# Editing an antibody Fv against a Kineococcus BON domain-containing protein

A loop glutamate, modelled in contact with both antibody chains, marks this site on a BON domain-containing protein from Kineococcus. Other acidic residues, a tyrosine and prolines share its loop, and a nearby helix presents a leucine. All structures here are computed, and every statement about binding rests on a prediction for the interface, not a measurement.

Target sequence: MSDRDAARAAKSQVQDLVGSDPRVNGIGLTHVGPAWAVKVNVVDDQDYPELPEQVSGVPVVVRGVGRISAL

Starting Fv: VH: EVQLVESGGGLVQPGGSLRLSCAASGYDFGDRNIHWVRQAPGKGLEWVARVRPDSGSTSYNQKFKGRFTLSVDNSKNTAYLQMNSLRAEDTAVYYCARSGLWWWGQGTLVTVSS VL: DIQMTQSPSSLSASVGDRVTITCRSSQSISISEGKSLLHWYQQKPGKAPKLLIYTTNLLQSGVPSRFSGSGSGTDFTLTISSLQPEDFATYFCSQGSSSTYTFGQGTKVEIK

Structure prediction before any mutation:
């Protein structure tokens, strides 16, 4: 299984875990150094579920996008 | 190899202040949250706070809000826990831990005593 | 805050025994599809806690398969199927489903 294929499988697992949580804004793929990782975007940097550091050996990272002004 | 090293613990009088440091290495410091968790002698674990090094955003256990301030210096890959107005019940080993509480340092002892 | 209560507070057991520790939350800690960010840690005297089980039932890398976790909602269990000498320690549960962490008070497992 390629590193990208492993990351896609881990992304699906993270979606099952937190994808319905209203504090989570989106789930995607990214890199941590040279490695593929699952990226979880959260609505509020101060209010989100603490995610596992990795799933199935694939890193999981949280990125805060904050609340975005409409202007 | 991931390492988290706490320092700055010691003996302090009630009402005093102390700053703890958590020096991180072995990964990109901006990629992972840093938490502080404390353990009073012979007692259980108590989460104190977390910080996102990439933004500086913090979250606190409400018990400590106003007395403890968590910050980062990204140029030194270090998180700081500033503790003010210390009380005897703040006596504990203070651990720093990386996101999800996956990796823990060895802890630094803070003793608040007259 | 979500309070976590462990049972028992301590137990004595022999090598080879099956050990069960329970953890109960003051309210549901389910976040999605019945899944919970409920974690189990082992702590030996003078050492930092070590993660054993994350997300209710997922085994951390390097942790022996005699450790397992189960549960949902408010009720969770850590099981050691055949206790080994290195397993005498204090065990903590934690929840990370809210925006904060809270821990159980711990369960000390002692040799009989």
């Amino acid at each position: 299984m390629s590193d990208r294929d492993a990351a896609r499988a881990a992304k699906s697992q993270v979606q099952d875990l937190v994808g319905s949580d209203p504090r989570v804004n989106g789930i995607g793929l990214t890199h941590v150094g040279p490695a593929w990782a699952v990226k979880v975007n959260v609505v509020d940097d101060q209010d989100y579920p603490e995610l596992p550091e990795q799933v199935s050996g694939v890193p999981v990272v949280v990125r805060g996008v904050g609340r975005i002004s409409a202007l | 190899e991931v390492q988290l090293v706490e320092s700055g613990g010691g003996l302090v009088q009630p009402g005093g202040s102390l700053r703890l440091s958590c020096a991180a290495s072995g990964y990109d410091f901006g990629d992972r949250n840093i938490h502080w968790v404390r353990q009073a002698p012979g007692k259980g674990l108590e989460w104190v706070a977390r910080v996102r090094p990439d933004s500086g955003s913090t979250s606190y256990n409400q018990k400590f809000k106003g007395r403890f301030t968590l910050s980062v210096d990204n140029s030194k890959n270090t998180a700081y826990l500033q503790m003010n107005s210390l009380r005897a019940e703040d006596t504990a080993v203070y651990y720093c831990a990386r996101s999800g509480l996956w990796w823990w340092g060895q802890g630094t002892l803070v003793t608040v005593s007259s | 805050d979500i309070q976590m209560t462990q049972s028992p507070s301590s137990l004595s057991a022999s090598v080879g025994d099956r050990v069960t520790i329970t953890c109960r939350s003051s309210q549901s800690i389910s976040i999605s599809e019945g899944k919970s960010l409920l974690h189990w840690y082992q702590q030996k005297p003078g050492k930092a806690p070590k993660l054993l089980i994350y997300t209710t039932n997922l085994l951390q890398s390097g942790v022996p398969s005699r450790f397992s976790g189960s549960g949902s909602g408010t009720d969770f269990t850590l099981t050691i199927s055949s206790l080994q000498p290195e397993d005498f320690a204090t065990y903590f549960c934690s929840q990370g489903s809210s925006s904060t962490y809270t821990f159980g008070q711990g369960t000390k497992v002692e040799i009989k």

HC and LC denote the antibody's heavy and light chains, and residues without either prefix belong to the target. Numbering is sequential along each chain. The central glutamate is Glu50. Each candidate is built from and compared with the reference, the best design so far.

## 1. HC Arg50Gly and LC Tyr54Ile

With HC Arg50Gly and LC Tyr54Ile, the candidate ranks far worse than the starting reference. The CDR-H2 arginine had paired with Glu50 and rested against Tyr48, while the framework tyrosine covered Pro52. No reliable complex emerges, and either loss could be responsible.

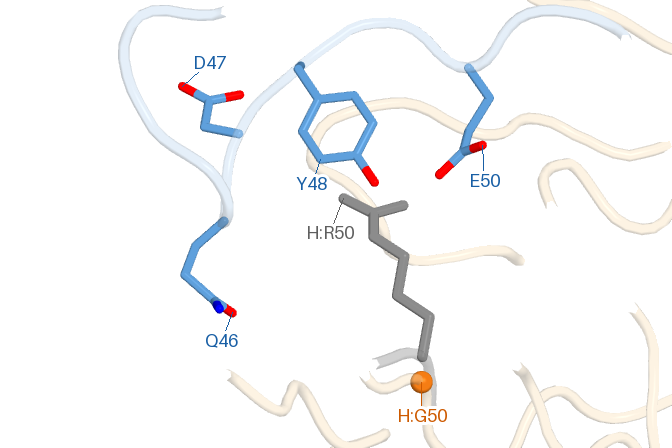
HC Arg50Gly near Tyr48 and Glu50, with the old side chain gray, the new one orange and target residues blue. The close-ups each come from a single predicted structure, whose polar contacts are dashed; the discussion ignores those that don't recur across predictions.

## 2. HC Arg32His and LC Ser99Lys

The combination of HC Arg32His and LC Ser99Lys is predicted to bind worse. In CDR-H1, arginine hydrogen-bonds to the backbone of Glu53 and Val60, which the shorter histidine only grazes. LC Lys99 keeps serine's contact with Asp47, so the lost bonds are the likelier cause, although neither edit is isolated.

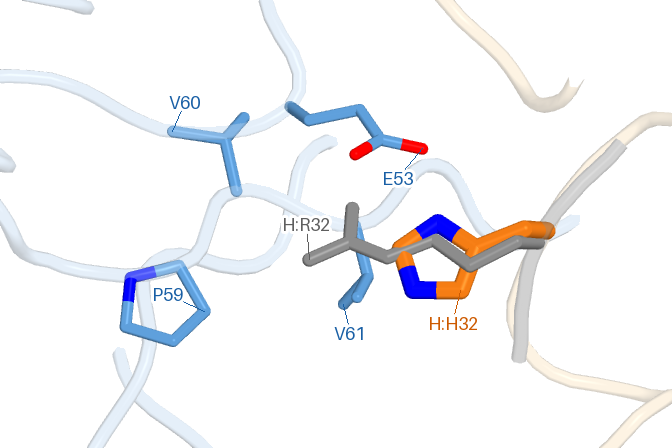
HC Arg32His beside Glu53, Val60 and Val61.

## 3. HC Ser55His

HC Ser55His leaves the ranking essentially unchanged and is not kept. This CDR-H2 position trades a glancing approach to Asp45 for packing against Gly66, apparently a peripheral contact of little value.

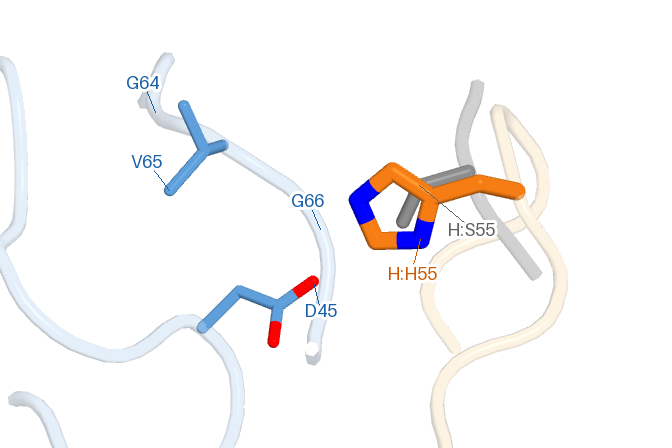
HC Ser55His near Asp45 and Gly66.

## 4. HC Ser55Arg and HC Gly100Trp

Together, HC Ser55Arg and HC Gly100Trp rank worse. Both original residues scarcely meet the target, whereas the arginine forms a salt bridge with Asp45 and the CDR-H3 tryptophan lies along Glu50 to Glu53. However, HC Arg32 loses its bond to the Glu53 backbone, and HC Arg50 and HC Arg52 stop packing against Tyr48 and Asp45, respectively. The added bulk may displace contacts worth more than those it creates.

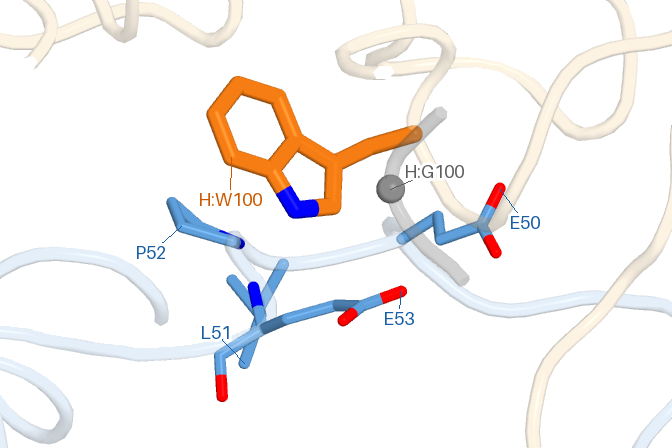
HC Gly100Trp alongside Glu50, Leu51, Pro52 and Glu53.

## 5. LC Leu37Gly

The LC Leu37Gly candidate is predicted to bind worse. The CDR-L1 leucine bridges Leu17 on the helix and Pro49 and Pro52 on the loop. Glycine presumably leaves this nonpolar patch uncovered, though the new complex is too uncertain to inspect.

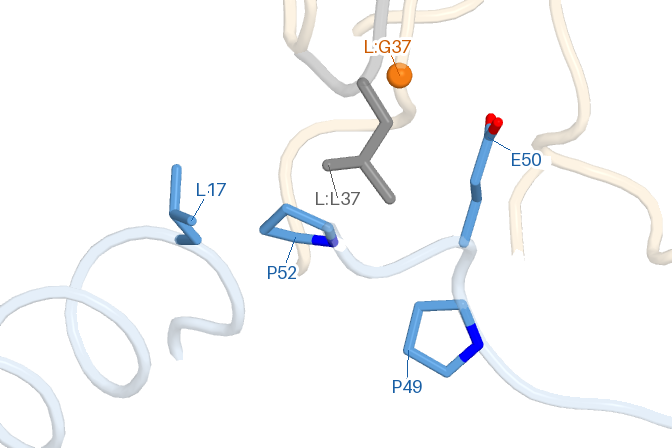
LC Leu37Gly among Leu17, Pro49 and Pro52.

## 6. HC Arg32Tyr and LC Ser32Tyr

HC Arg32Tyr with LC Ser32Tyr ranks far worse. Both original side chains bond to target backbone, the arginine at Glu53 and Val60 and the serine at Asp16. Bulky rings may fit these spots poorly, but there is no dependable model, and this pair cannot separate the two effects.

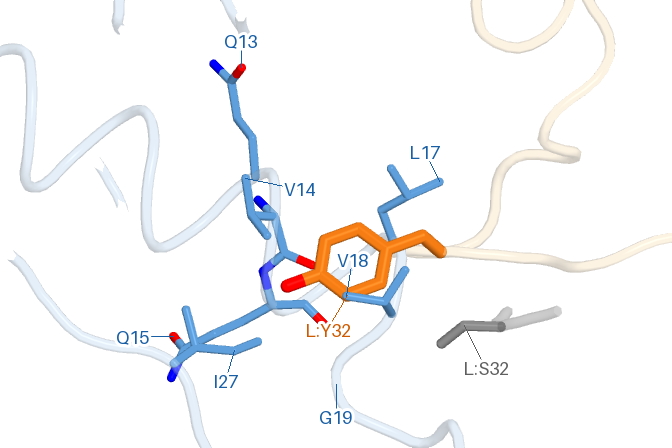
LC Ser32Tyr, overlaid on the reference pose, near Gln13, Gln15 and Leu17.

## 7. HC Ser55Glu

Introducing HC Ser55Glu makes the design rank worse. A carboxylate replaces the neutral hydroxyl near Asp45, and HC Arg52 and HC Ser59 lose bonds to the backbone of Val62 and Gln46. Charge repulsion is a plausible cause, since histidine is tolerated here despite its size.

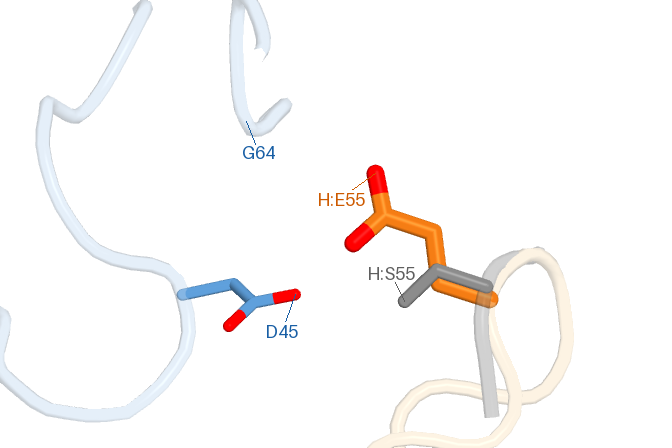
HC Ser55Glu beside Asp45 and Gly64.

## 8. LC Ser97Leu

LC Ser97Leu ranks better, and this candidate becomes the reference. The CDR-L3 residue bonds to Arg23 through its own backbone, so that link survives the exchange. Elsewhere, LC Ile31 reaches Pro49 and HC Arg50 bonds to the Asp45 backbone, while losses include the bond from HC His35 to Glu50. These mixed shifts do not clearly explain the gain.

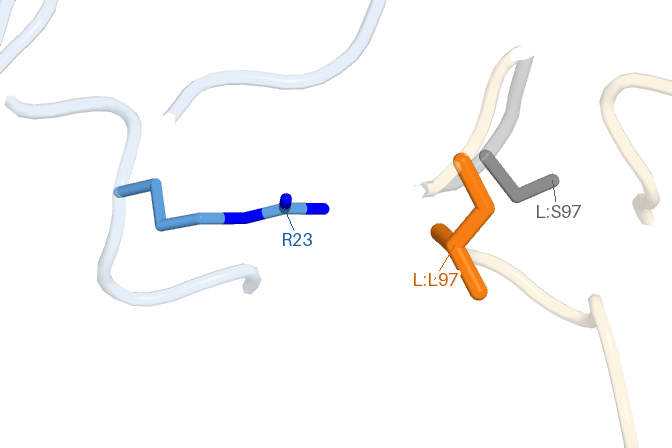
LC Ser97Leu next to Arg23.

## 9. HC Trp102His

With HC Trp102His, predicted binding is about the same, and the reference stands. The smaller CDR-H3 ring stays against Glu53 but leaves Pro52, and HC Ser99 loses its bond to Glu53. Tryptophan's full surface therefore seems dispensable.

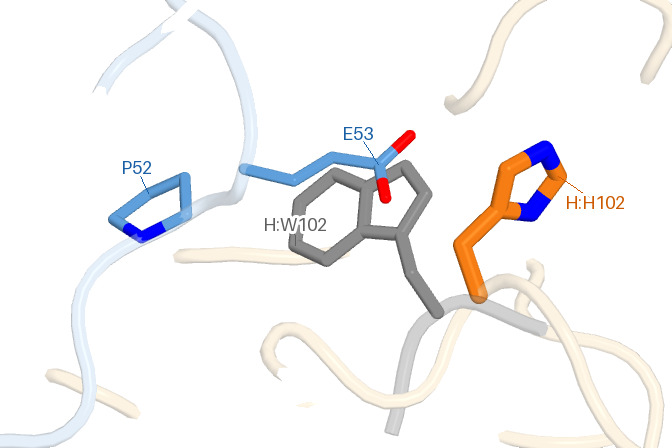
HC Trp102His beside Pro52 and Glu53.

## 10. HC Arg32Tyr and LC Tyr101Ile

A candidate carrying HC Arg32Tyr and LC Tyr101Ile is predicted to bind far worse. It gives up the arginine that holds the Glu53 and Val60 backbone and the CDR-L3 ring that lies against Glu50, and it cannot be placed reliably. Suspicion falls on HC Arg32Tyr, which it shares with candidate 6.

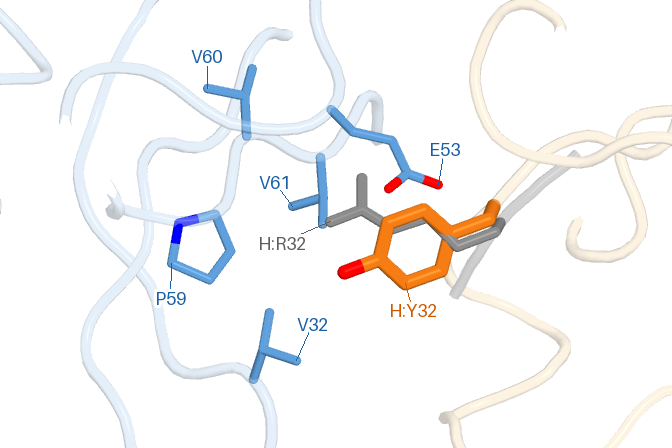
HC Arg32Tyr, overlaid on the reference pose, near Glu53, Pro59 and Val60.

## 11. LC Tyr101Ile

LC Tyr101Ile alone ranks better and joins LC Ser97Leu in the reference. Isoleucine retains tyrosine's packing against Glu50, while HC His35 now packs there too and recovers its hydrogen bond. The smaller side chain may let the glutamate settle closer, outweighing some hydrogen bonds lost by HC Arg50 and HC Arg52. This result also points to HC Arg32Tyr as the damaging edit in candidate 10.

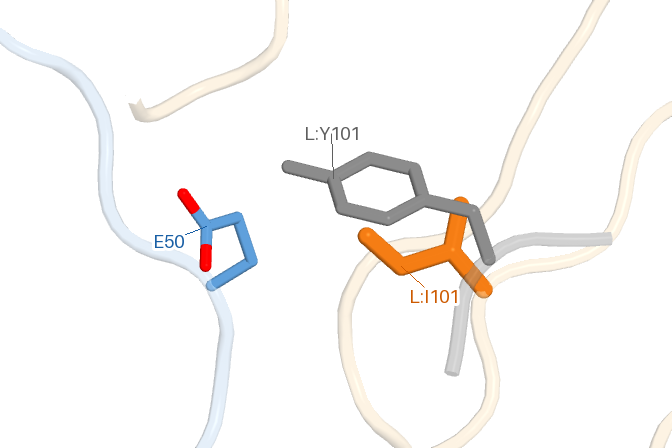
LC Tyr101Ile next to Glu50.

## 12. HC Asp31Glu

HC Asp31Glu ranks about level with the reference and is set aside. Either acid at this CDR-H1 position touches Val32 and forms a salt bridge with Arg63, so the extra methylene appears to matter little.

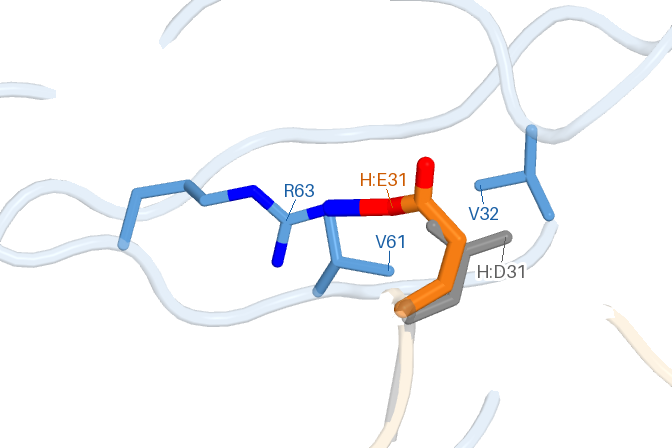
HC Asp31Glu near Val32, Val61 and Arg63.

## 13. LC Ser98Gln

The ranking hardly moves with LC Ser98Gln, which is not retained. Serine and glutamine alike only brush Arg23 and Tyr48. Neighboring LC Ser99 loses its packing against Asp47 at no evident cost.

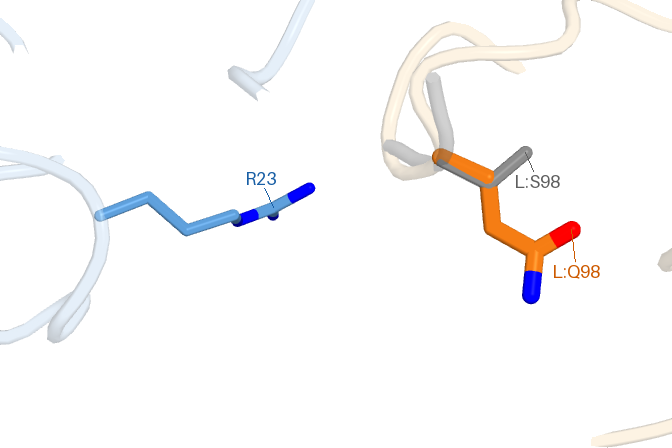
LC Ser98Gln near Arg23.

## 14. HC Arg50Leu and LC Ile31Tyr

Pairing HC Arg50Leu with LC Ile31Tyr yields a candidate that ranks far worse. Leucine makes no lasting target contact, forfeiting arginine's salt bridge with Glu50 and its hold on Tyr48. The CDR-L1 tyrosine still meets Leu17, Val18 and Asp21, adding a hydrogen bond to Asp21 but leaving Pro49. As in candidate 1, depriving Glu50 of its positive partner is the likely problem, though not an isolated one.

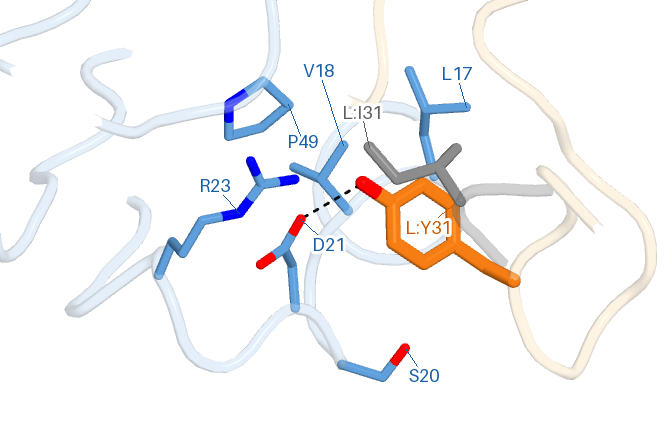
LC Ile31Tyr among Leu17, Val18, Asp21 and Pro49.

## 15. LC Leu37Ile

With LC Leu37Ile, the Fv is predicted to bind worse. The side chain's contact moves from Leu17 to Glu50, and HC His35 no longer packs against that glutamate. Taken with the glycine result, this suggests that leucine's shape and reach matter as well as its hydrophobicity.

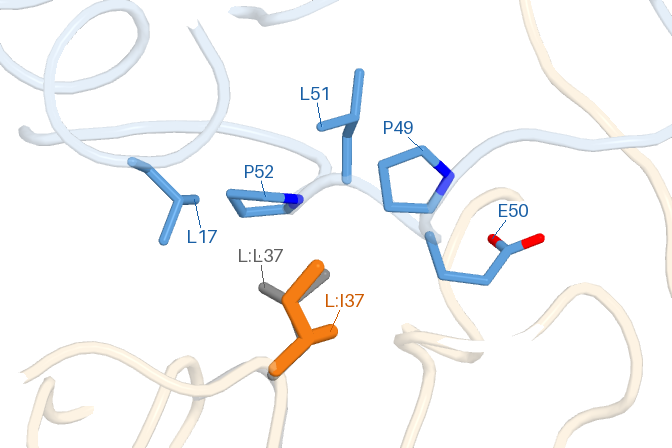
LC Leu37Ile near Leu17, Glu50 and Leu51.

## 16. HC Asp31Glu and HC Trp102Phe

HC Asp31Glu plus HC Trp102Phe ranks better, and both edits are kept. Phenylalanine preserves the packing against Pro52 and Glu53 and extends it to Gln54, while new hydrogen bonds link LC Tyr54 to Gln54 and LC Lys35 to Gln13. HC Glu31 loses the Arg63 salt bridge and only skims Val32. Because HC Asp31Glu alone is neutral, the compact phenyl ring probably drives the gain, although the edits may cooperate.

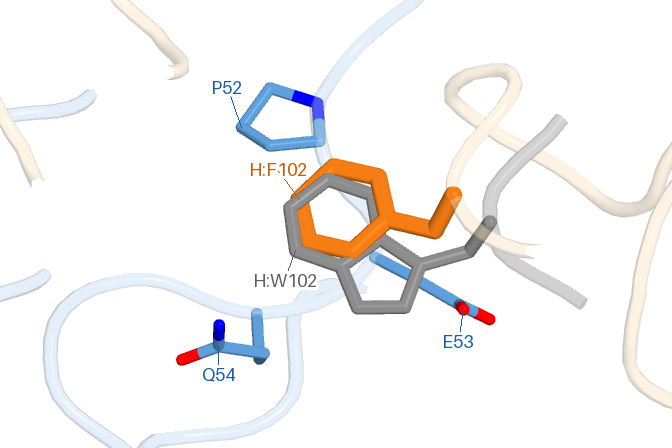
HC Trp102Phe alongside Pro52, Glu53 and Gln54.

## The resulting design and the target's preferences

Candidate 16 is the best overall and ranks far better than the start, with a confidently predicted interface. It carries HC Asp31Glu, HC Trp102Phe, LC Ser97Leu and LC Tyr101Ile.

Final Fv: VH: EVQLVESGGGLVQPGGSLRLSCAASGYDFGERNIHWVRQAPGKGLEWVARVRPDSGSTSYNQKFKGRFTLSVDNSKNTAYLQMNSLRAEDTAVYYCARSGLFWWGQGTLVTVSS VL: DIQMTQSPSSLSASVGDRVTITCRSSQSISISEGKSLLHWYQQKPGKAPKLLIYTTNLLQSGVPSRFSGSGSGTDFTLTISSLQPEDFATYFCSQGLSSTITFGQGTKVEIK

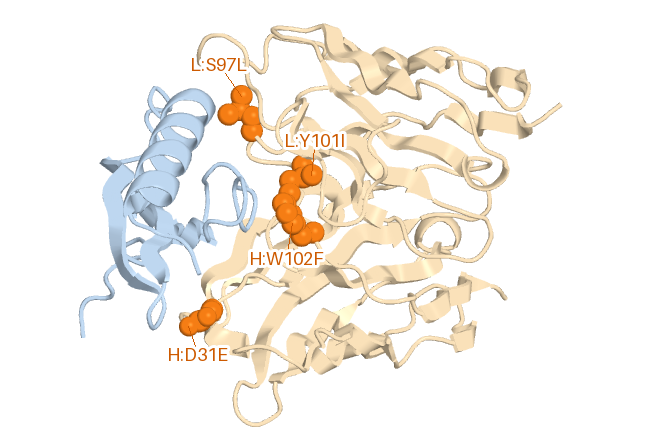
The final complex, with the target pale blue, the Fv pale orange and the side chains that differ from the start as orange spheres.

The predictions favor positive charges and hydrogen-bond donors around the acidic loop. HC Arg50, HC Asn33 and HC His35 hold Glu50, while HC Arg32, HC Arg98, HC Ser99 and HC Trp103 hold Glu53. Every candidate that replaces HC Arg32 or HC Arg50 ranks lower, though each also carries a second edit.

Around this polar core, the models prefer medium-sized nonpolar side chains: LC Leu37 against Leu17, LC Leu97 by Pro49, LC Ile101 against Glu50 and HC Phe102 over Pro52 to Gln54. HC 31 and LC 98 tolerate the polar replacements tried. The predictions argue against an acid at HC 55 beside Asp45 and against truncating LC Leu37 or moving its branch point. More tentatively, they discourage added bulk, such as tryptophan at HC 100, where new contacts appear to come at the expense of those the arginines already make.